Interviewer: The target is the abasic site processing protein from Clostridium.

Target sequence: MCGRFFLDVNNREILNYYNIKDEKEGGEEKFPSHKAIVVKEDETTYMKWGFPLNNKLVINARGETVFEKRLFKKAIKSQRCLIPACHFYEWKDKMKYKIKVGNEEFFSMAGIYNKVIDKNGEEHYAFVILTAGANREMSEIHHRMPVILDKKEEKIYLDSHTPEEIIESMLNPLEDDKLLIIEDKGIEQLSLF

Starting binder: QIEYVSDDELTDEEEAVLRAIFLNFDDDDDDLGAAGRARRRRAARRALRAFYRRSRRRRFLLQ

Co-folded model of the target and the binder:
């Protein structure tokens, strides 16, 4: 599951593209339960990552069933969002992998959000990342991947008037051979140059 | 310790609790007035607290 991503909040192109003001807290690596930048149809804002349950935090929702589950039927209809990232992380056999979309500096993951009450009775907005089955190269690491939208799809996905069948047709894995997967081994990887 | 999960890993009880704590869960919630929203928030808080009590007791008995 997608449980960690990175956004370079000092990159002026990214800030301008998403209309992001300078981020003051949380760092560039994003973790579940922390605030992250979220793009809605009419604004860019911050929301907490994950829907809270006692000892669990729901951080992903399956794109294949999001329209059929009563739990998400309203959110996928009217509470869609983009989650900007430069790359996301996955782990296999204790190896950390950084996953990018080719040579793109950044991309948008598809999400949905809700207003929730947490364990302390406080209200806040929270989001989850939609997932799909992994494409060929991602399947070597994990069987799931985030739904990544093409840049021309972003406005269509956010538009509250877009028909549901069009939205559903976007909830697919990125095409095979579009991901760049980099093993993040630190010292050993550096010594290869 | 918090477990990160996808929606397909939830029990029916856990899904029901989530539905209760989503303050804008369905279209009828969009039409609520101030009194209705206050009732919805109270119901959500009650559902969450009840779930926490059941979950805490279960973990204690299993330890």
């Amino acid at each position: 599951m997608c449980g960690r991503f990175f956004l370079d909040v000092n990159n002026r192109e990214i800030l301008n593209y998403y209309n992001i003001k300078d981020e003051k807290e949380g760092g560039e690596e994003k973790f579940p339960s922390h605030k992250a930048i979220v793009v809605k149809e009419d604004e860019t804002t911050y929301m907490k990552w994950g829907f809270p349950l006692n000892n669990k935090l729901v951080i992903n929702a399956r794109g294949e069933t999001v329209f059929e589950k009563r739990l998400f039927k309203k959110a996928i209809k009217s509470q869609r969002c983009l989650i900007p990232a430069c790359h996301f992380y996955e782990w296999k056999d204790k190896m950390k992998y950084k996953i990018k979309v080719g040579n793109e500096e950044f991309f948008s993951m598809a999400g949905i959000y809700n207003k929730v009450i947490d364990k302390n009775g406080e209200e806040h907005y929270a989001f989850v990342i939609l997932t799909a089955g992994a494409n060929r190269e991602m399947s070597e690491i994990h069987h799931r991947m985030p739904v990544i939208l093409d840049k021309k799809e972003e406005k269509i996905y956010l538009d509250s008037h877009t028909p549901e069948e069009i939205i559903e047709s976007m909830l697919n894995p990125l095409e095979d051979d579009k991901l760049l997967i980099i093993e993040d081994k630190g010292i050993e990887q550096l010594s290869l140059f | 310790q918090i477990e990160y999960v996808s929606d397909d890993e939830l029990t029916d009880e856990e899904e029901a609790v989530l539905r209760a704590i989503f303050l804008n869960f369905d279209d009828d919630d969009d039409d609520l007035g101030a009194a209705g929203r206050a009732r919805r928030r109270r119901a959500a808080r009650r559902a969450l607290r009840a779930f926490y009590r059941r979950s805490r007791r279960r973990r204690f008995l299993l330890q």

Designer: Every structure and binding outcome here is a prediction from modelled complexes, not a measurement.

Interviewer: What does L10->E/D27->P do to the binder?

Designer: The modelled interaction gets far weaker, and the mutant has no reliable placement on the target. Binder L10 rests against target V58, a nonpolar contact ill suited to a charge. Binder D27 only grazes target K74, but proline could disturb its helix. Either substitution may be responsible, and the starting design remains the baseline.

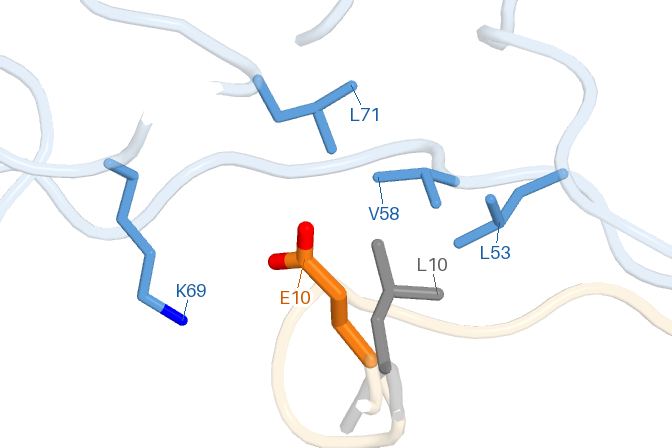
L10->E near target L53, V58, K69 and L71, with the old side chain gray, the new one orange and target residues blue. In every panel, a dashed line is a polar contact in that particular model; the text follows the consensus of the predictions, so the two can differ.

Interviewer: And E3->S/F25->M?

Designer: Predicted affinity is about the same, so the baseline stays. In the binder's first strand, serine gives up contact with target K56 but keeps the backbone hydrogen bonds to target N55 and L57, which may matter more. In a binder loop, methionine loses phenylalanine's contacts with target R70 and L71, and binder D30 loses its salt bridge to target K74, all at little apparent cost.

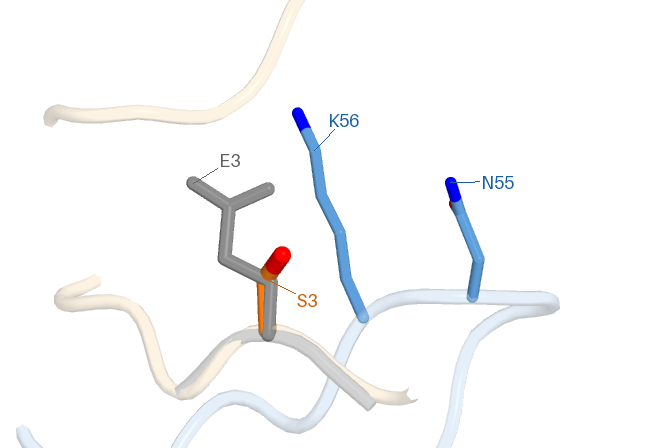
E3->S beside target N55 and K56.

Interviewer: How does N24->G/F51->L/Y52->D fare?

Designer: It is computed to be favorable and becomes the baseline. Glycine keeps the loop's backbone hydrogen bond to target K74. In the binder's third helix, L51 still meets target L53 but leaves N54, while D52 only brushes target N54 and lacks tyrosine's contact with K119. Elsewhere, binder I21 gains target P52 and binder R37 forms a salt bridge with target E123. Smaller side chains may let the binder settle differently, but no single substitution can be credited.

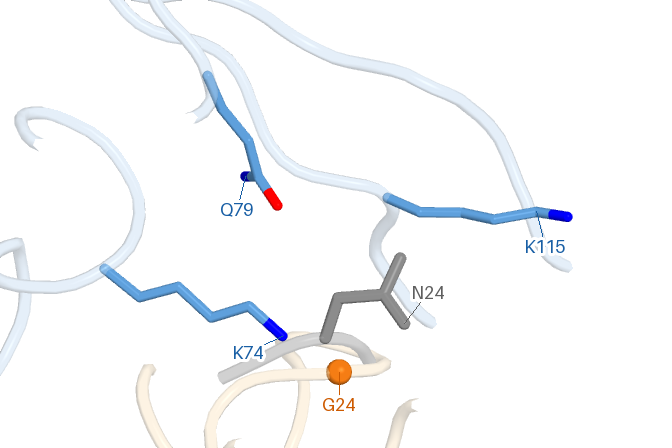
N24->G with target K74, Q79 and K115.

Interviewer: What about V5->I/I21->L?

Designer: Predicted affinity is lower, and neither is kept. In the strand, I5 makes the same contacts as valine, including backbone hydrogen bonds to target L57 and I59. At the end of the first helix, L21 keeps the backbone bond to target I117 but loses P52, and binder L18 slips off target L53. Side-chain shape may matter in this nonpolar patch, though the two effects aren't separated.

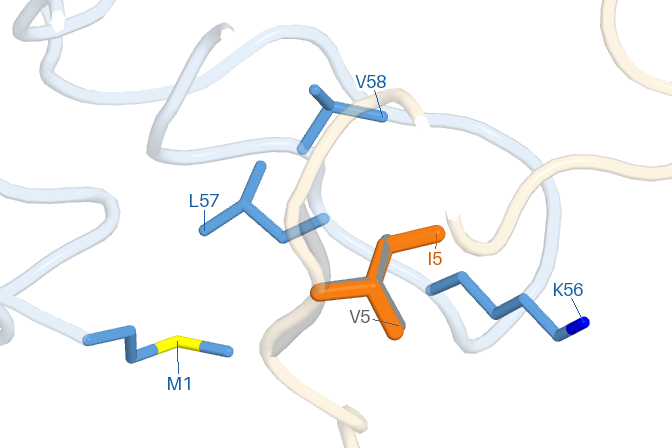
V5->I among target M1, K56, L57 and V58.

Interviewer: What happens with Q1->D/V17->F?

Designer: The pair is predicted to be severely damaging and is dropped. Binder position 1 skims target N55 before and after, and F17 lies against target L53 as valine does. Binder E15 loses target L71, and the salt bridge from binder D30 to target K74 disappears. The bulky ring might shift the first helix, but the contacts don't explain so large a loss.

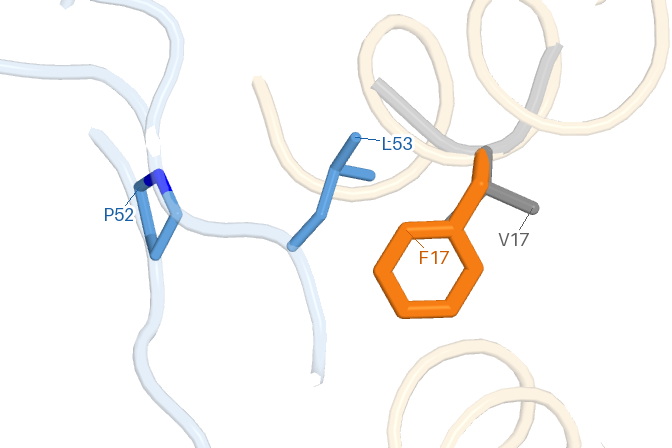
V17->F next to target P52 and L53.

Interviewer: And E14->K/A44->T?

Designer: This is expected to hurt badly, with no dependable binding arrangement, so the baseline holds. Binder E14 touches target L53 and forms a salt bridge with K56, where lysine would bring like charges together. Binder A44 sits against target I117 and may lack room for threonine's branch. Both explanations are inferences.

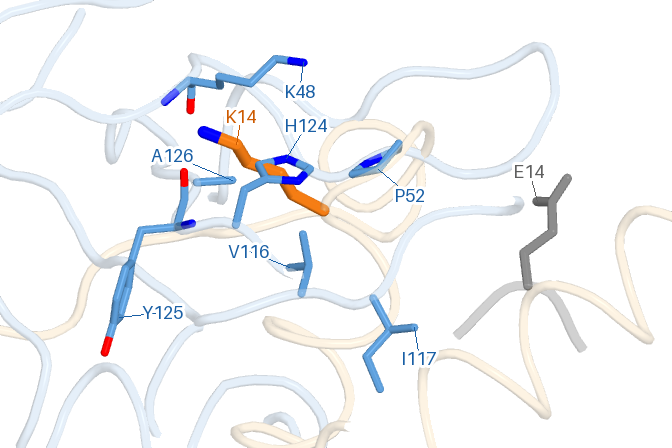
E14->K with the mutant laid onto the earlier design's pose, showing target residues including P52, V116, I117 and Y125.

Interviewer: What comes of L23->E/R41->K?

Designer: The modelled interaction is essentially unchanged, as is the baseline. Binder L23 contacts target K115 and I117 and bonds to the K115 backbone. Glutamate trades all that for a salt bridge with target R70. In the third helix, K41 keeps the salt bridge to target E123 but leaves I117. Binder I21 also loses its backbone bond to that isoleucine, so the new charge pair may be offsetting the losses.

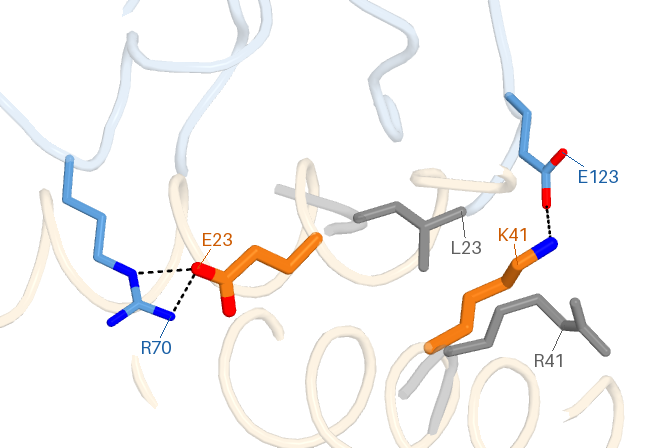
L23->E/R41->K with target R70 and E123, the old binder laid onto the new pose.

Interviewer: How about R40->K/R45->L?

Designer: Predicted affinity is higher, and this mutant becomes the baseline. Both positions are in the binder's third helix. Position 40 has only glancing contact with target I117 either way. Position 45 moves from target N120 and G121 to K119 and G121. Leucine may fit this surface better while removing a positive charge near the target's lysine, although its effect isn't isolated.

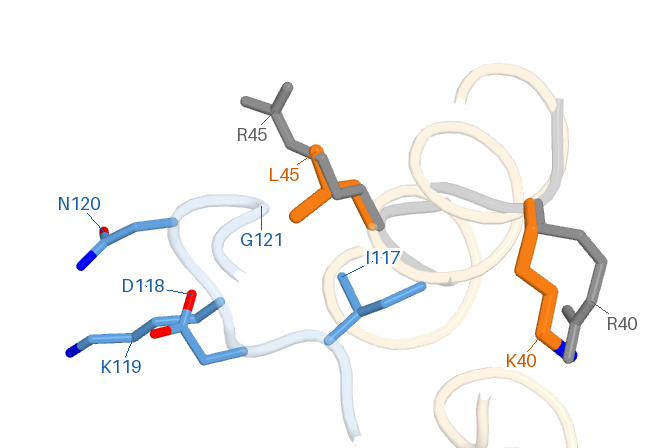
R40->K/R45->L facing target I117, D118, K119, N120 and G121.

Interviewer: What does E3->D/R19->N give?

Designer: It is computed to be unfavorable and isn't kept. Binder D3 retains the strand's backbone bonds and loses target K56, much as the tolerated serine does. That casts suspicion on position 19 in the first helix. Arginine lies along target R70 and L71 despite the like charge, whereas the shorter asparagine hardly reaches them. Binder F25 loses both residues too, so the region may be less well covered.

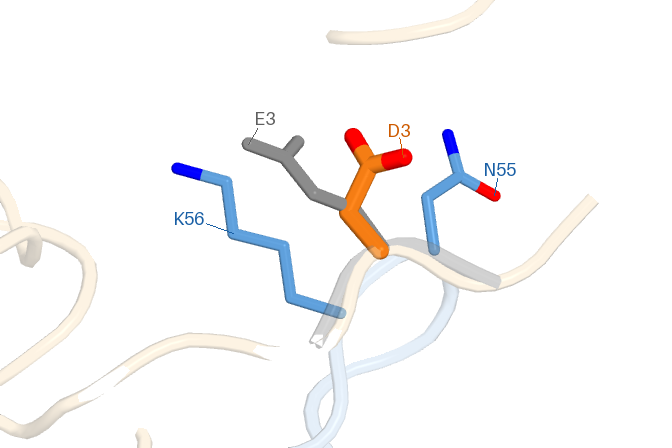
E3->D beside target N55 and K56.

Interviewer: And G24->D/D52->T?

Designer: The modelled interaction gets stronger, giving a new baseline. Binder D24 keeps the backbone bond to target K74, adds hydrogen bonds to target Q79, N114 and the K115 backbone, and nestles against N114 and K115. A short carboxylate plausibly suits this polar, lysine-flanked site. Binder T52 turns a faint contact with target N54 into a hydrogen bond. Both may contribute, outweighing the lost salt bridge between binder E15 and target K69.

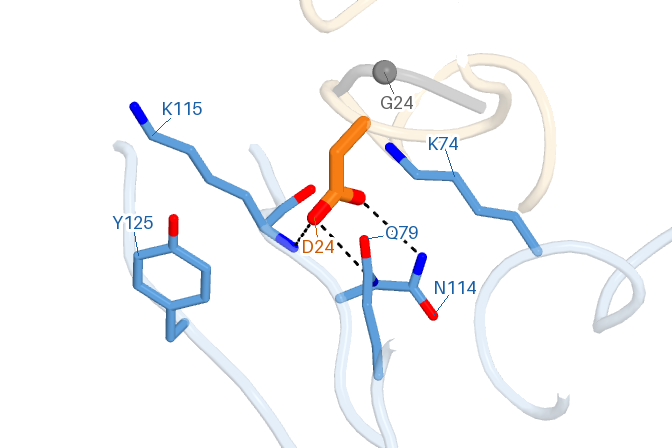
G24->D among target K74, Q79, N114, K115 and Y125.

Interviewer: What is the effect of S6->A/I21->V?

Designer: It is predicted to be tolerated, without displacing the baseline. Binder position 6 only skirts the target around V58 and N60, so its hydroxyl seems dispensable. Binder V21 keeps the backbone bond to target I117 and exchanges side-chain contacts with P52 and I117 for V116. Valine branches close to the backbone like isoleucine, which may explain why it can stand in.

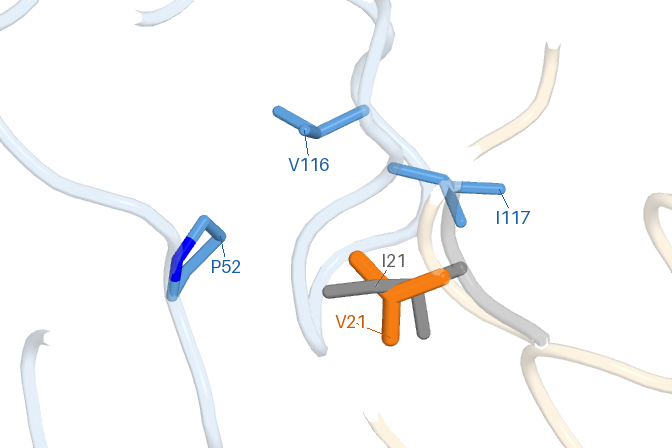
I21->V near target P52, V116 and I117.

Interviewer: What about F22->L/F25->N?

Designer: Predicted affinity falls, so the baseline stays. In the binder's loop, F22 fills a largely nonpolar site formed by target F51, L71, F72, N114 and V116. Leucine reaches only F51 and N114. Binder N25 swaps contacts with target R70 and L71 for a hydrogen bond to the L71 backbone. Since methionine at 25 loses those contacts at little cost, the underfilled site at 22 is the likelier cause.

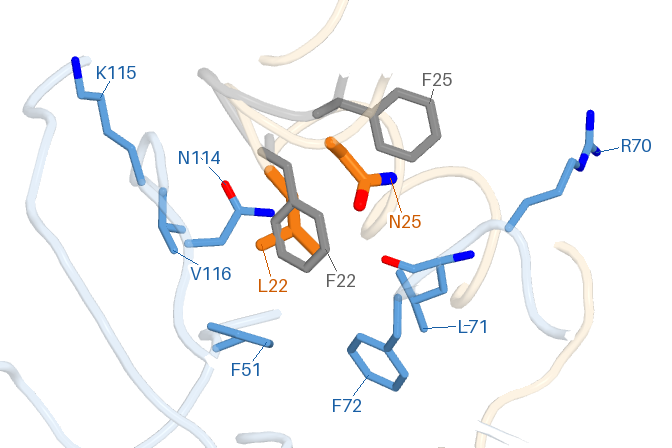
F22->L/F25->N with target F51, R70, L71, F72, N114 and V116.

Interviewer: And the combination S6->A/F22->L/F25->N?

Designer: The modelled interaction is again weaker than the baseline's, and the mutant is set aside. Binder A6 now rests against target N60. Binder L22 reaches target L71 this time but still misses F72 and V116, while N25 makes only fleeting contacts. Adding alanine doesn't make up for removing the two rings.

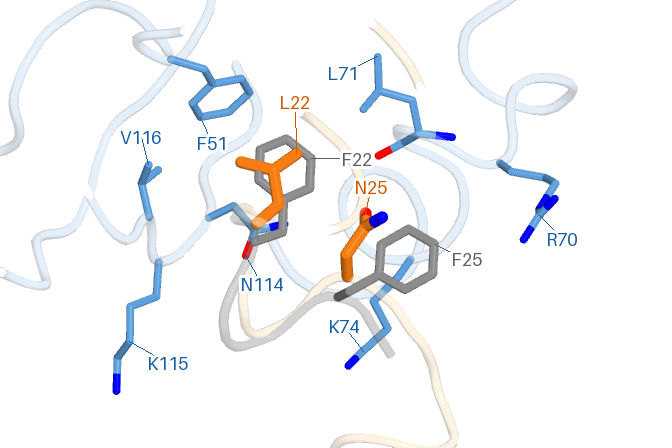
F22->L/F25->N in the triple mutant, with target F51, R70, L71, K74, N114 and V116.

Interviewer: How does I21->V/L62->A do?

Designer: Predicted affinity hardly moves, and the baseline is retained. Binder V21 touches target P52 and V116 and again holds the backbone bond to I117. Position 62, near the binder's end, has no lasting target contact as leucine or alanine. This supports valine as an acceptable alternative at 21.

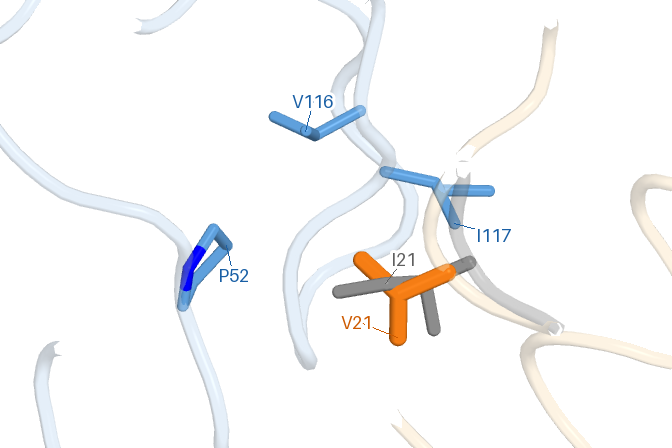
I21->V alongside target P52, V116 and I117.

Interviewer: What happens with E15->L/L18->I?

Designer: It is computed to be roughly neutral and isn't adopted. In the binder's first helix, I18 keeps target L53 and L71 and adds F51, while L15 engages target L71 less than glutamate does. Binder D7 loses its salt bridge and backbone hydrogen bond to target K69. The gains and losses may cancel.

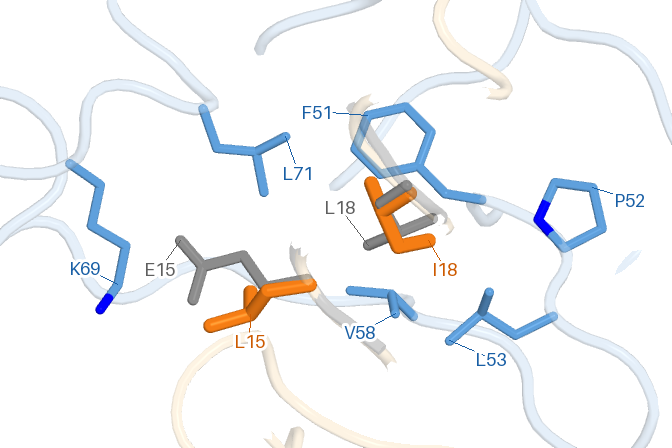
E15->L/L18->I facing target F51, P52, L53, V58, K69 and L71.

Interviewer: Which design is best overall?

Designer: The baseline reached with G24->D/D52->T. Relative to the start it carries N24->D/R40->K/R45->L/F51->L/Y52->T. Its predicted affinity is far higher, and its interface is modelled with confidence.

Final binder: QIEYVSDDELTDEEEAVLRAIFLDFDDDDDDLGAAGRARKRRAALRALRALTRRSRRRRFLLQ

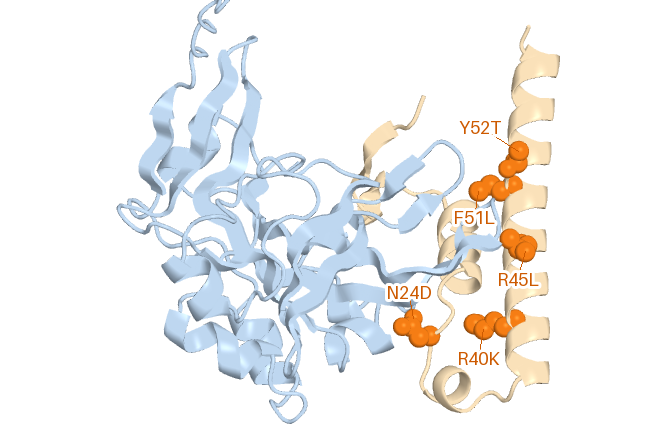
The whole final complex, with the target pale blue, the binder pale orange and side chains that differ from the start as orange spheres.

Interviewer: What does this target want from a binder?

Designer: The predictions favor a binder strand paired through backbone bonds with target N55, L57 and I59, followed by D7 near target K69 and R62. Around target L53, V58 and L71, they favor nonpolar binder side chains: leucine at 10, valine at 17, and leucine or isoleucine at 18. Binder position 14 suits an acid facing target K56, 19 a long side chain, 21 isoleucine or valine, and 22 an aromatic ring.

The best design adds polar contacts, with aspartate at 24 bonding to target Q79, N114 and K115, and threonine at 52 to target N54. Its third helix offers leucine at 45 to target I117 and a positive charge at 41 to target E123.

The predictions argue against a charge at binder position 10, a positive residue at 14, extra bulk at 17, leucine at 21, and shortening 19 or 22. Each of these comes with another substitution, so its partner may share the blame, particularly proline at 27, threonine at 44, aspartate at 1 or isoleucine at 5.